Designing a minibinder against a TusA family sulfurtransferase

The target is a TusA family sulfurtransferase from Vampirovibrio, or possibly one domain of it.

Target sequence: MSESSLPKPVKSLDLRQTKCPLNFVQTKLALEKLALGQVLEVWILSEAESALNIPKSIAQEGHTVIQTVNELNGSQKLWIERCK

Starting binder, 93 residues: SSSKAVKKKLKKILEDAYEKAKKSGKISDIQAIHFKGLIDFVDKMSDEELVKNPAVSDDALENLAKKLNKAGGNVKAAMDVLIDFFEPILEKQ

In silico complex, binder last:
């Protein structure tokens, strides 16, 4: 099985205790501080409305969610690449 | 000016921007949630937390209102202005 060459995140945010819209605001601001092509890791709750809204809102900003992992503890890990 | 006056002025600015965004007919459900959430965030801030922040002054509020007026019905531009205004406030948390 070939190993993926996904870029590794350069920063990680834990937003599982952060409510909308501050979770989106902090994600957007963190991405804008990265260089183009760099990856941000974001932790959110899988069952929260944020699990649908963050990926959608970030895509509307022109960035790409390149990996999503759902953990058994109700957490979701996103890897988001700055594209704009 | 009093801490309650500053909070009331900021809320008014946000509410006016939200009404313009709604009247544009181009606000998405997610954008509406974000707008209303920022208004709720300000409402839940203590008056003392708000006024002790150097990013929140009469001049800063006037500048915010001018930038939001220039954004008009452009919902993304208005949200970008709001996010930039809130950045230093969130960094102090």
């Amino acid at each position: 099985m070939s190993e993926s060459s996904l870029p590794k995140p350069v920063k990680s945010l834990d937003l599982r205790q952060t409510k909308c819209p501050l979770n989106f605001v902090q994600t957007k601001l963190a991405l804008e501080k990265l260089a183009l092509g760099q990856v941000l890791e974001v932790w959110i709750l899988s069952e929260a409305e944020s699990a649908l809204n963050i990926p959608k809102s970030i895509a509307q900003e022109g960035h790409t969610v390149i990996q999503t992992v759902n953990e058994l503890n109700g957490s979701q890990k996103l890897w988001i690449e700055r594209c704009k | 000016s009093s801490s309650k006056a500053v909070k009331k002025k900021l809320k008014k600015i946000l509410e006016d921007a939200y009404e313009k965004a709604k009247k544009s007919g181009k606000i998405s459900d997610i954008q509406a949630i974000h707008f209303k959430g920022l208004i709720d965030f300000v409402d839940k801030m203590s008056d003392e937390e708000l006024v002790k922040n150097p990013a929140v002054s009469d001049d800063a509020l006037e500048n915010l209102a001018k930038k939001l007026n220039k954004a008009g019905g452009n919902v993304k531009a208005a949200m970008d202005v709001l996010i930039d205004f809130f950045e230093p406030i969130l960094e102090k948390q």

The site is mostly helical. Target P21, L22, F24, V25 and L29 form a nonpolar patch, accompanied by charged and polar residues including K28, E32, K33, N53, K56, S57, Q60 and E61. The binder meets it with helices 2 and 5.

All structures and binding effects here are computed predictions, not experimental findings. Each step makes one or more replacements in the reference, the best binder so far, and is judged against it.

Does G37F confer improved recognition of the target?

Prediction: No, recognition worsens. Binder G37, on helix 2, only grazes target P21, and with phenylalanine no reliable complex emerges. There may be too little room for a ring.

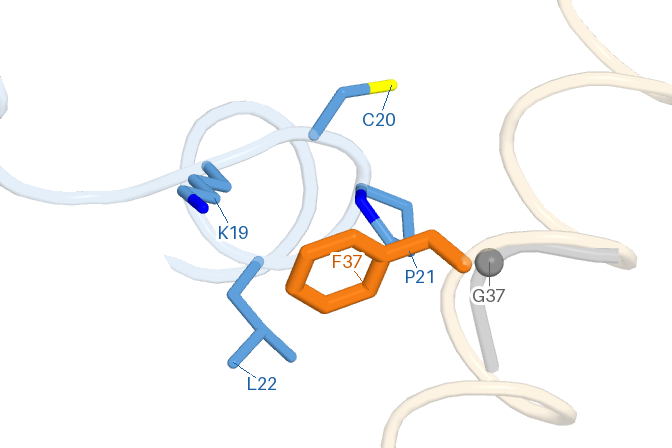
G37F is overlaid on the earlier pose near target K19, C20, P21 and L22, with the old residue gray, the new orange and target residues blue. Here and below, any dashes link polar atoms that lie close in one sampled model; the discussion ignores those that don't recur across predictions.

H34F+E91K: keep or toss, binding-wise?

Prediction: Toss; binding worsens. Binder H34 on helix 2 rests on target P21 and F24, while E91 on helix 5 forms a salt bridge with target K33. The variant cannot be placed with confidence. Lysine might repel K33, but either replacement could be responsible.

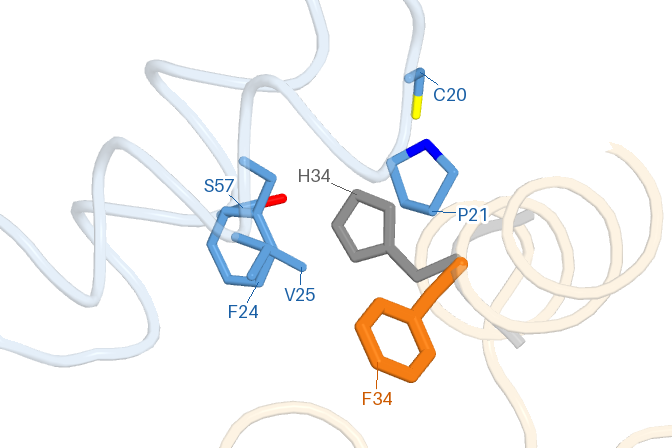
H34F is shown with target P21, F24, V25 and S57.

Suppose L10F+H34N were present. Would this become a poorer binder?

Prediction: No, a far better one, and it becomes the reference. Binder N34 keeps histidine's packing on target P21 and F24 and adds a hydrogen bond to S57. Binder S28 gains a hydrogen bond to target Q60, and binder I30 settles against target N53 and S57. A compact amide seems suited to this boundary between nonpolar and polar surface. Position 10, on helix 1, has no lasting target contact before or after, though it may contribute indirectly.

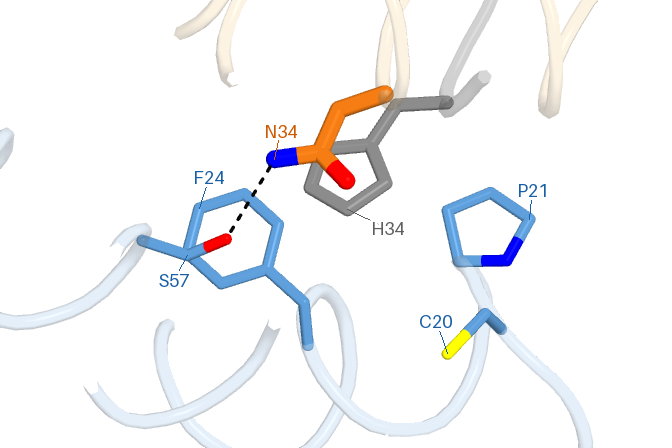
H34N is shown with target C20, P21, F24 and S57.

Does S28Y+Q31Y improve binding to the target?

Prediction: No, it makes binding far worse. At binder loop position 28, the hydrogen bond to target Q60 dwindles to a glancing touch. Y31 on helix 2 still lies against Q60 and adds a hydrogen bond to target E61, but binder I30 loses Q60. The rings may crowd this edge of the site.

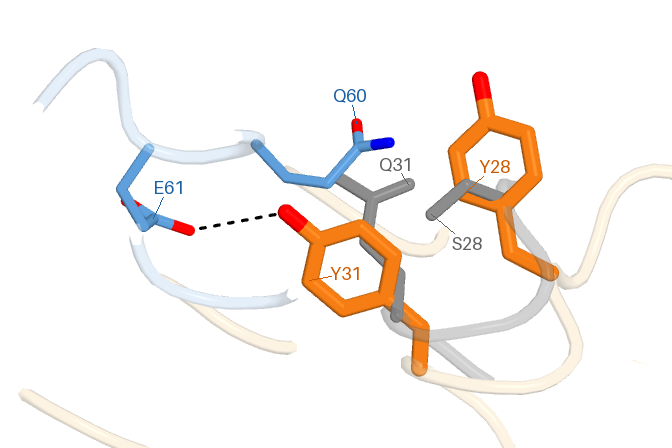
S28Y+Q31Y is shown with target Q60 and E61.

How does S28A+Q31R change affinity for the target?

Prediction: Probably lowers it. Alanine lacks the hydroxyl of binder S28, and the hydrogen bond to target Q60 disappears, although R31 still leans on Q60. Binder I30 also loses target N53, and binder K76 its salt bridge to target E61. Both pairs that remove S28 fare badly, which suggests it matters without isolating it.

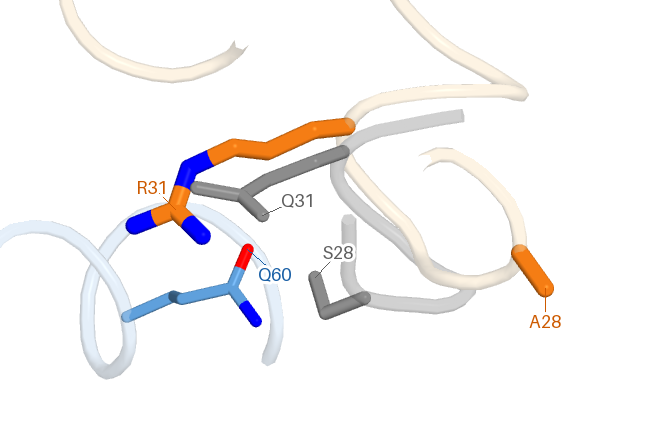
S28A+Q31R is shown with target Q60.

Does I83A confer improved recognition of the target?

Prediction: Yes, recognition improves, and A83 joins the reference. Binder I83, on helix 5, contacts target F24, V25, K28 and L29, whereas alanine reaches only K28 and L29. Losing contacts does not itself explain the gain; perhaps the smaller side chain lets the helix sit more comfortably.

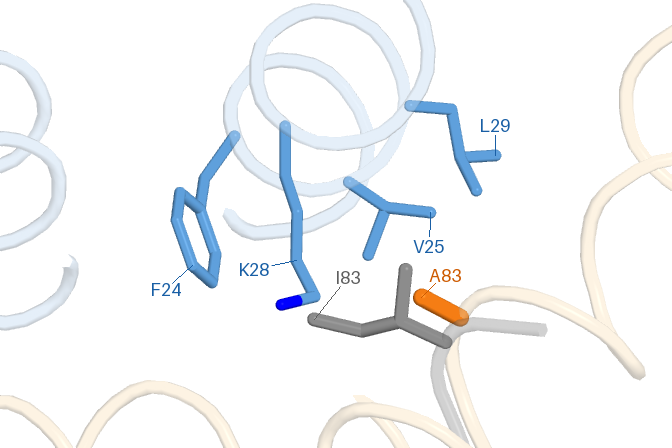
I83A is shown with target F24, V25, K28 and L29.

N34I+E87V: keep or toss, binding-wise?

Prediction: Toss; binding worsens sharply, with no dependable bound arrangement. Isoleucine cannot supply the side-chain hydrogen bond of binder N34 to target S57. Binder E87, on helix 5, lies on target L29 and pairs with target K33, a salt bridge valine cannot make. Either loss could matter.

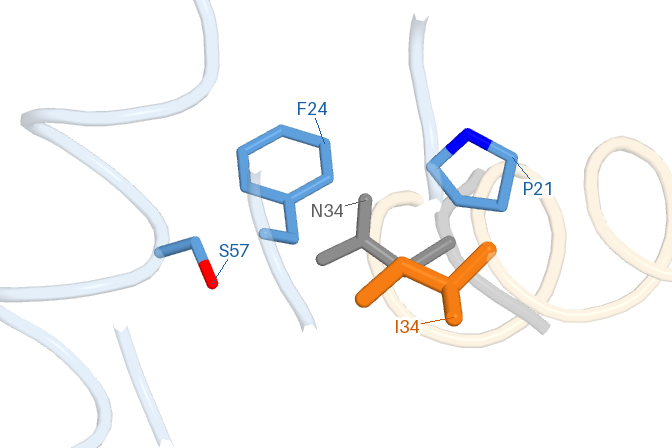
N34I is shown with target P21, F24 and S57.

Suppose G37M+K76Y were present. Would this become a poorer binder?

Prediction: Yes, a poorer one. Binder M37 reaches target C20 and P21, while binder N34 loses its packing on P21, as though displaced. On helix 5, Y76 trades lysine's salt bridge with target E61 for packing and hydrogen bonds with target Q60, including its backbone. This step alone cannot separate the effects.

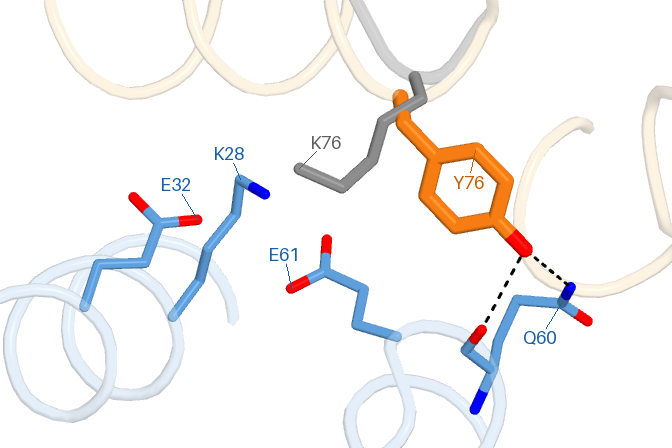
K76Y is shown with target K28, E32, Q60 and E61.

Does I30N+D80Y improve binding to the target?

Prediction: No, it makes binding much worse, and the binder's placement becomes uncertain. Binder I30 on helix 2 nestles against target N53, K56, S57 and Q60, and polar asparagine may fill that space poorly. On helix 5, tyrosine removes the charge through which D80 pairs with target K28. Any relief of repulsion from nearby target E32 and E61 appears insufficient.

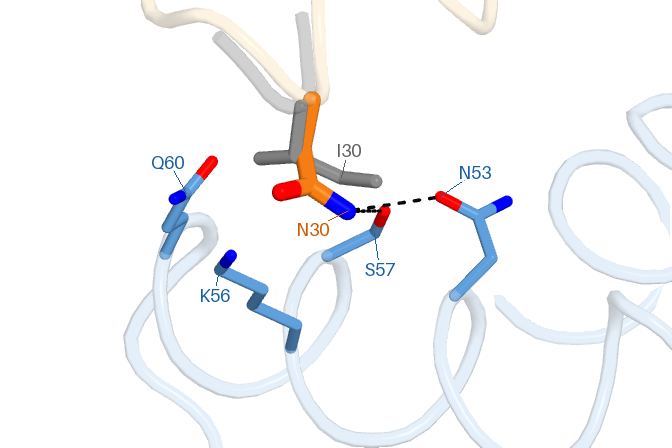
I30N is shown with target N53, K56, S57 and Q60.

How does N34I+A83Y change affinity for the target?

Prediction: Probably lowers it greatly. Binder I34 still covers target P21 and F24 but has no hydrogen bond to S57, and Y83 meets target V25 and K28 instead of K28 and L29. The binder shifts, possibly pushed by the ring, so its S28 loses target Q60 and its I30 loses target N53 and K56. New contacts with target A51, L52 and K33 do not compensate.

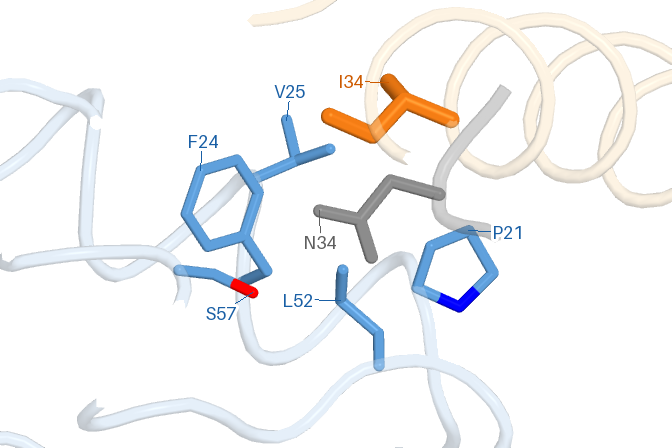
N34I is shown with target P21, F24, V25, L52 and S57.

Does L90I+K92A confer improved recognition of the target?

Prediction: Yes, recognition improves, and both helix 5 replacements enter the reference. Binder I90 sits against target L22, V25 and Q26 just as leucine does, and position 92 has no persistent target contact in either form. The contacts leave the gain unexplained.

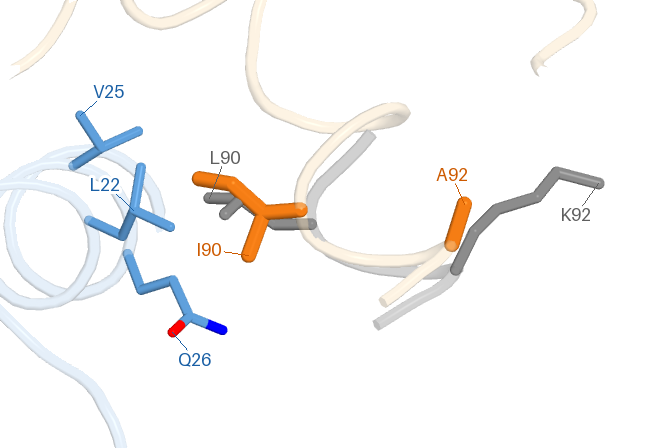
L90I+K92A is shown with target L22, V25 and Q26.

K76Y: keep or toss, binding-wise?

Prediction: Either. Binding is essentially unaffected, and the reference keeps K76. Tyrosine again gives up the salt bridge to target E61 for hydrogen bonds to Q60, and removes a positive charge near target K28. Binder N34 gains a hydrogen bond to target N53. This even trade points to G37M as the likely liability in G37M+K76Y, although the reference has since changed.

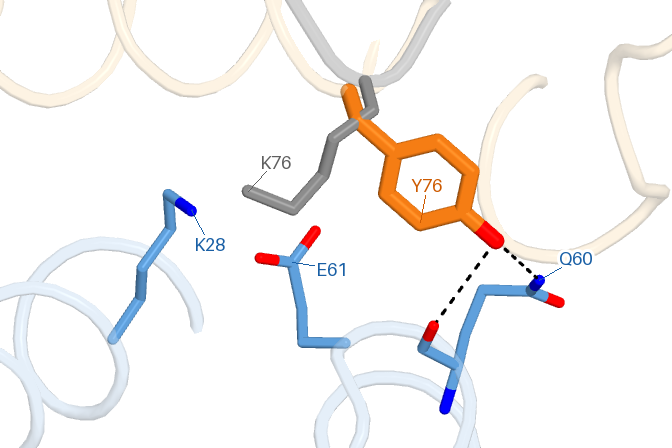
K76Y is shown with target K28, Q60 and E61.

Suppose I30W+G37Y were present. Would this become a poorer binder?

Prediction: Yes, a far poorer one. Binder W30 keeps target N53 and K56 and reaches L52, but leaves S57 and Q60. Y37 presses on target C20, P21 and E49, with a hydrogen bond to E49. As with methionine at 37, binder N34 loses P21. Bulk seems to buy new contacts at the expense of the existing fit.

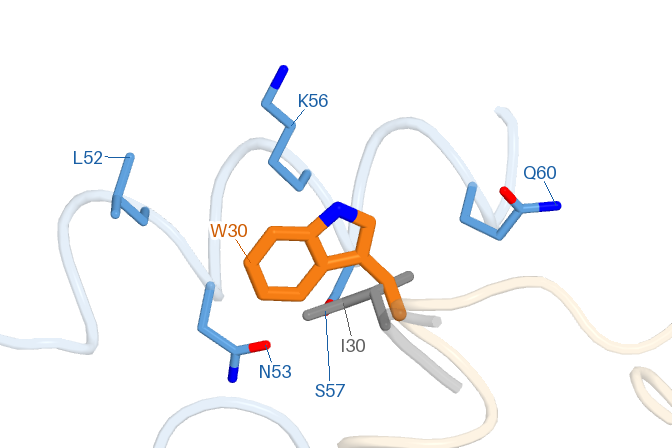
I30W is shown with target L52, N53, K56, S57 and Q60.

Does I33R improve binding to the target?

Prediction: No, it is roughly neutral, and I33 stays. This binder residue on helix 2 only brushes target N53. Arginine also brushes target E49 but forms no salt bridge, consistent with a position on the fringe of the interface.

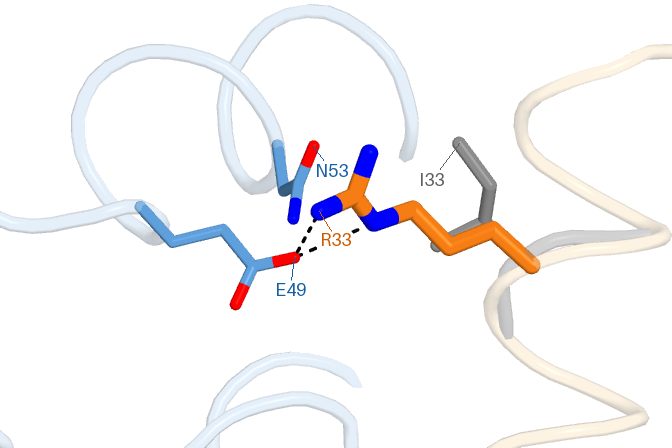
I33R is shown with target E49 and N53.

How does S28H+A83W change affinity for the target?

Prediction: Probably lowers it steeply, and no convincing complex is found. Histidine replaces the binder serine that bonds to target Q60, while tryptophan must fit where alanine meets target K28 and L29. Crowding at 83 would agree with the tyrosine variant, but neither ring is tested alone.

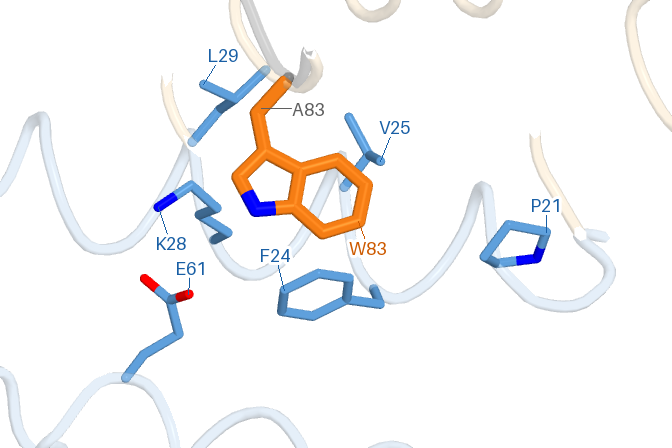
A83W is overlaid on the earlier pose near target F24, V25, K28 and L29.

Does N53Q+K76N confer improved recognition of the target?

Prediction: No; recognition is about the same, and the reference stands. The binder's own position 53, in a loop, makes no sustained target contact either way. N76 loses the salt bridge to target E61 and merely skims Q60, while binder M79 gains packing on target F24. That salt bridge again looks dispensable.

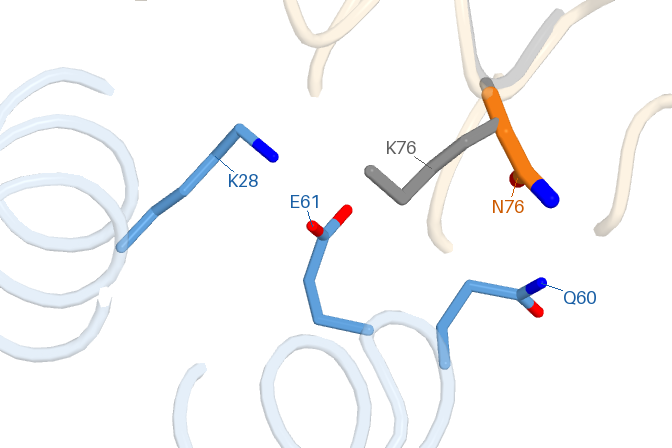
K76N is shown with target K28, Q60 and E61.

K76D+A83S: keep or toss, binding-wise?

Prediction: Toss; binding worsens greatly, leaving no trustworthy pose. Aspartate at binder 76 could repel target E61, which lysine attracts. Serine at 83 brings a hydroxyl to where alanine's methyl meets target K28 and L29, and burying it may be costly. Either or both could explain the drop.

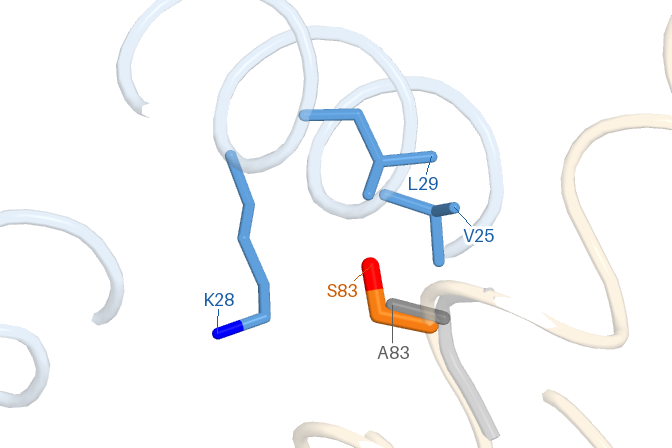
A83S is overlaid on the earlier pose near target V25, K28 and L29.

The best design overall carries L10F+H34N+I83A+L90I+K92A. It is predicted to bind far better than the start, with a confidently modelled interface.

Final sequence: SSSKAVKKKFKKILEDAYEKAKKSGKISDIQAINFKGLIDFVDKMSDEELVKNPAVSDDALENLAKKLNKAGGNVKAAMDVLADFFEPIIEAQ

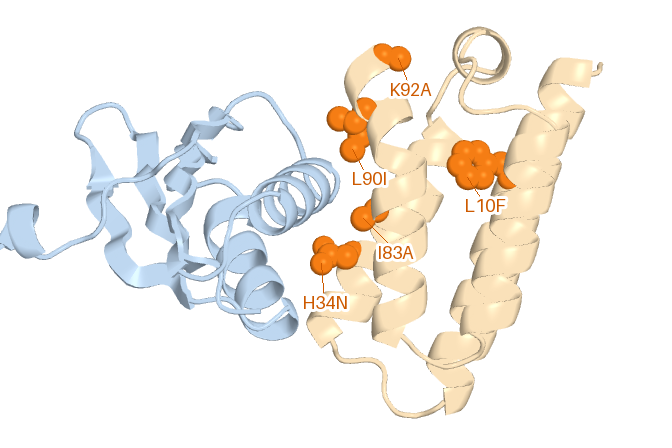
The whole final complex shows the target in pale blue and the binder in pale orange, with side chains that differ from the start as orange spheres.

Along binder helix 2, the predictions favor asparagine at 34, which both packs on target P21 and F24 and hydrogen-bonds to S57. They also favor isoleucine at 30, against target N53, K56, S57 and Q60, and serine at loop position 28, bonded to Q60. These preferences all come from paired replacements. Position 37 does best as glycine, with every bulky variant there faring worse. Binder L38 and F41, never varied, cover target P21 and L22.

Along helix 5, the predictions favor small, nonpolar alanine at 83, the only gain traced to a single replacement. The best design also has an aliphatic side chain at 90 against target L22, V25 and Q26, and acids at 80 and 87 facing target K28 and K33. Binder 76 tolerates tyrosine or asparagine, much as 33 on helix 2 tolerates arginine. The computed results argue against bulk at 37 and, less directly, against rings at 28, 30 or 83, loss of hydrogen bonding at 34, and aspartate at 76 combined with serine at 83. This site appears to reward compact, well-matched side chains more than added contact.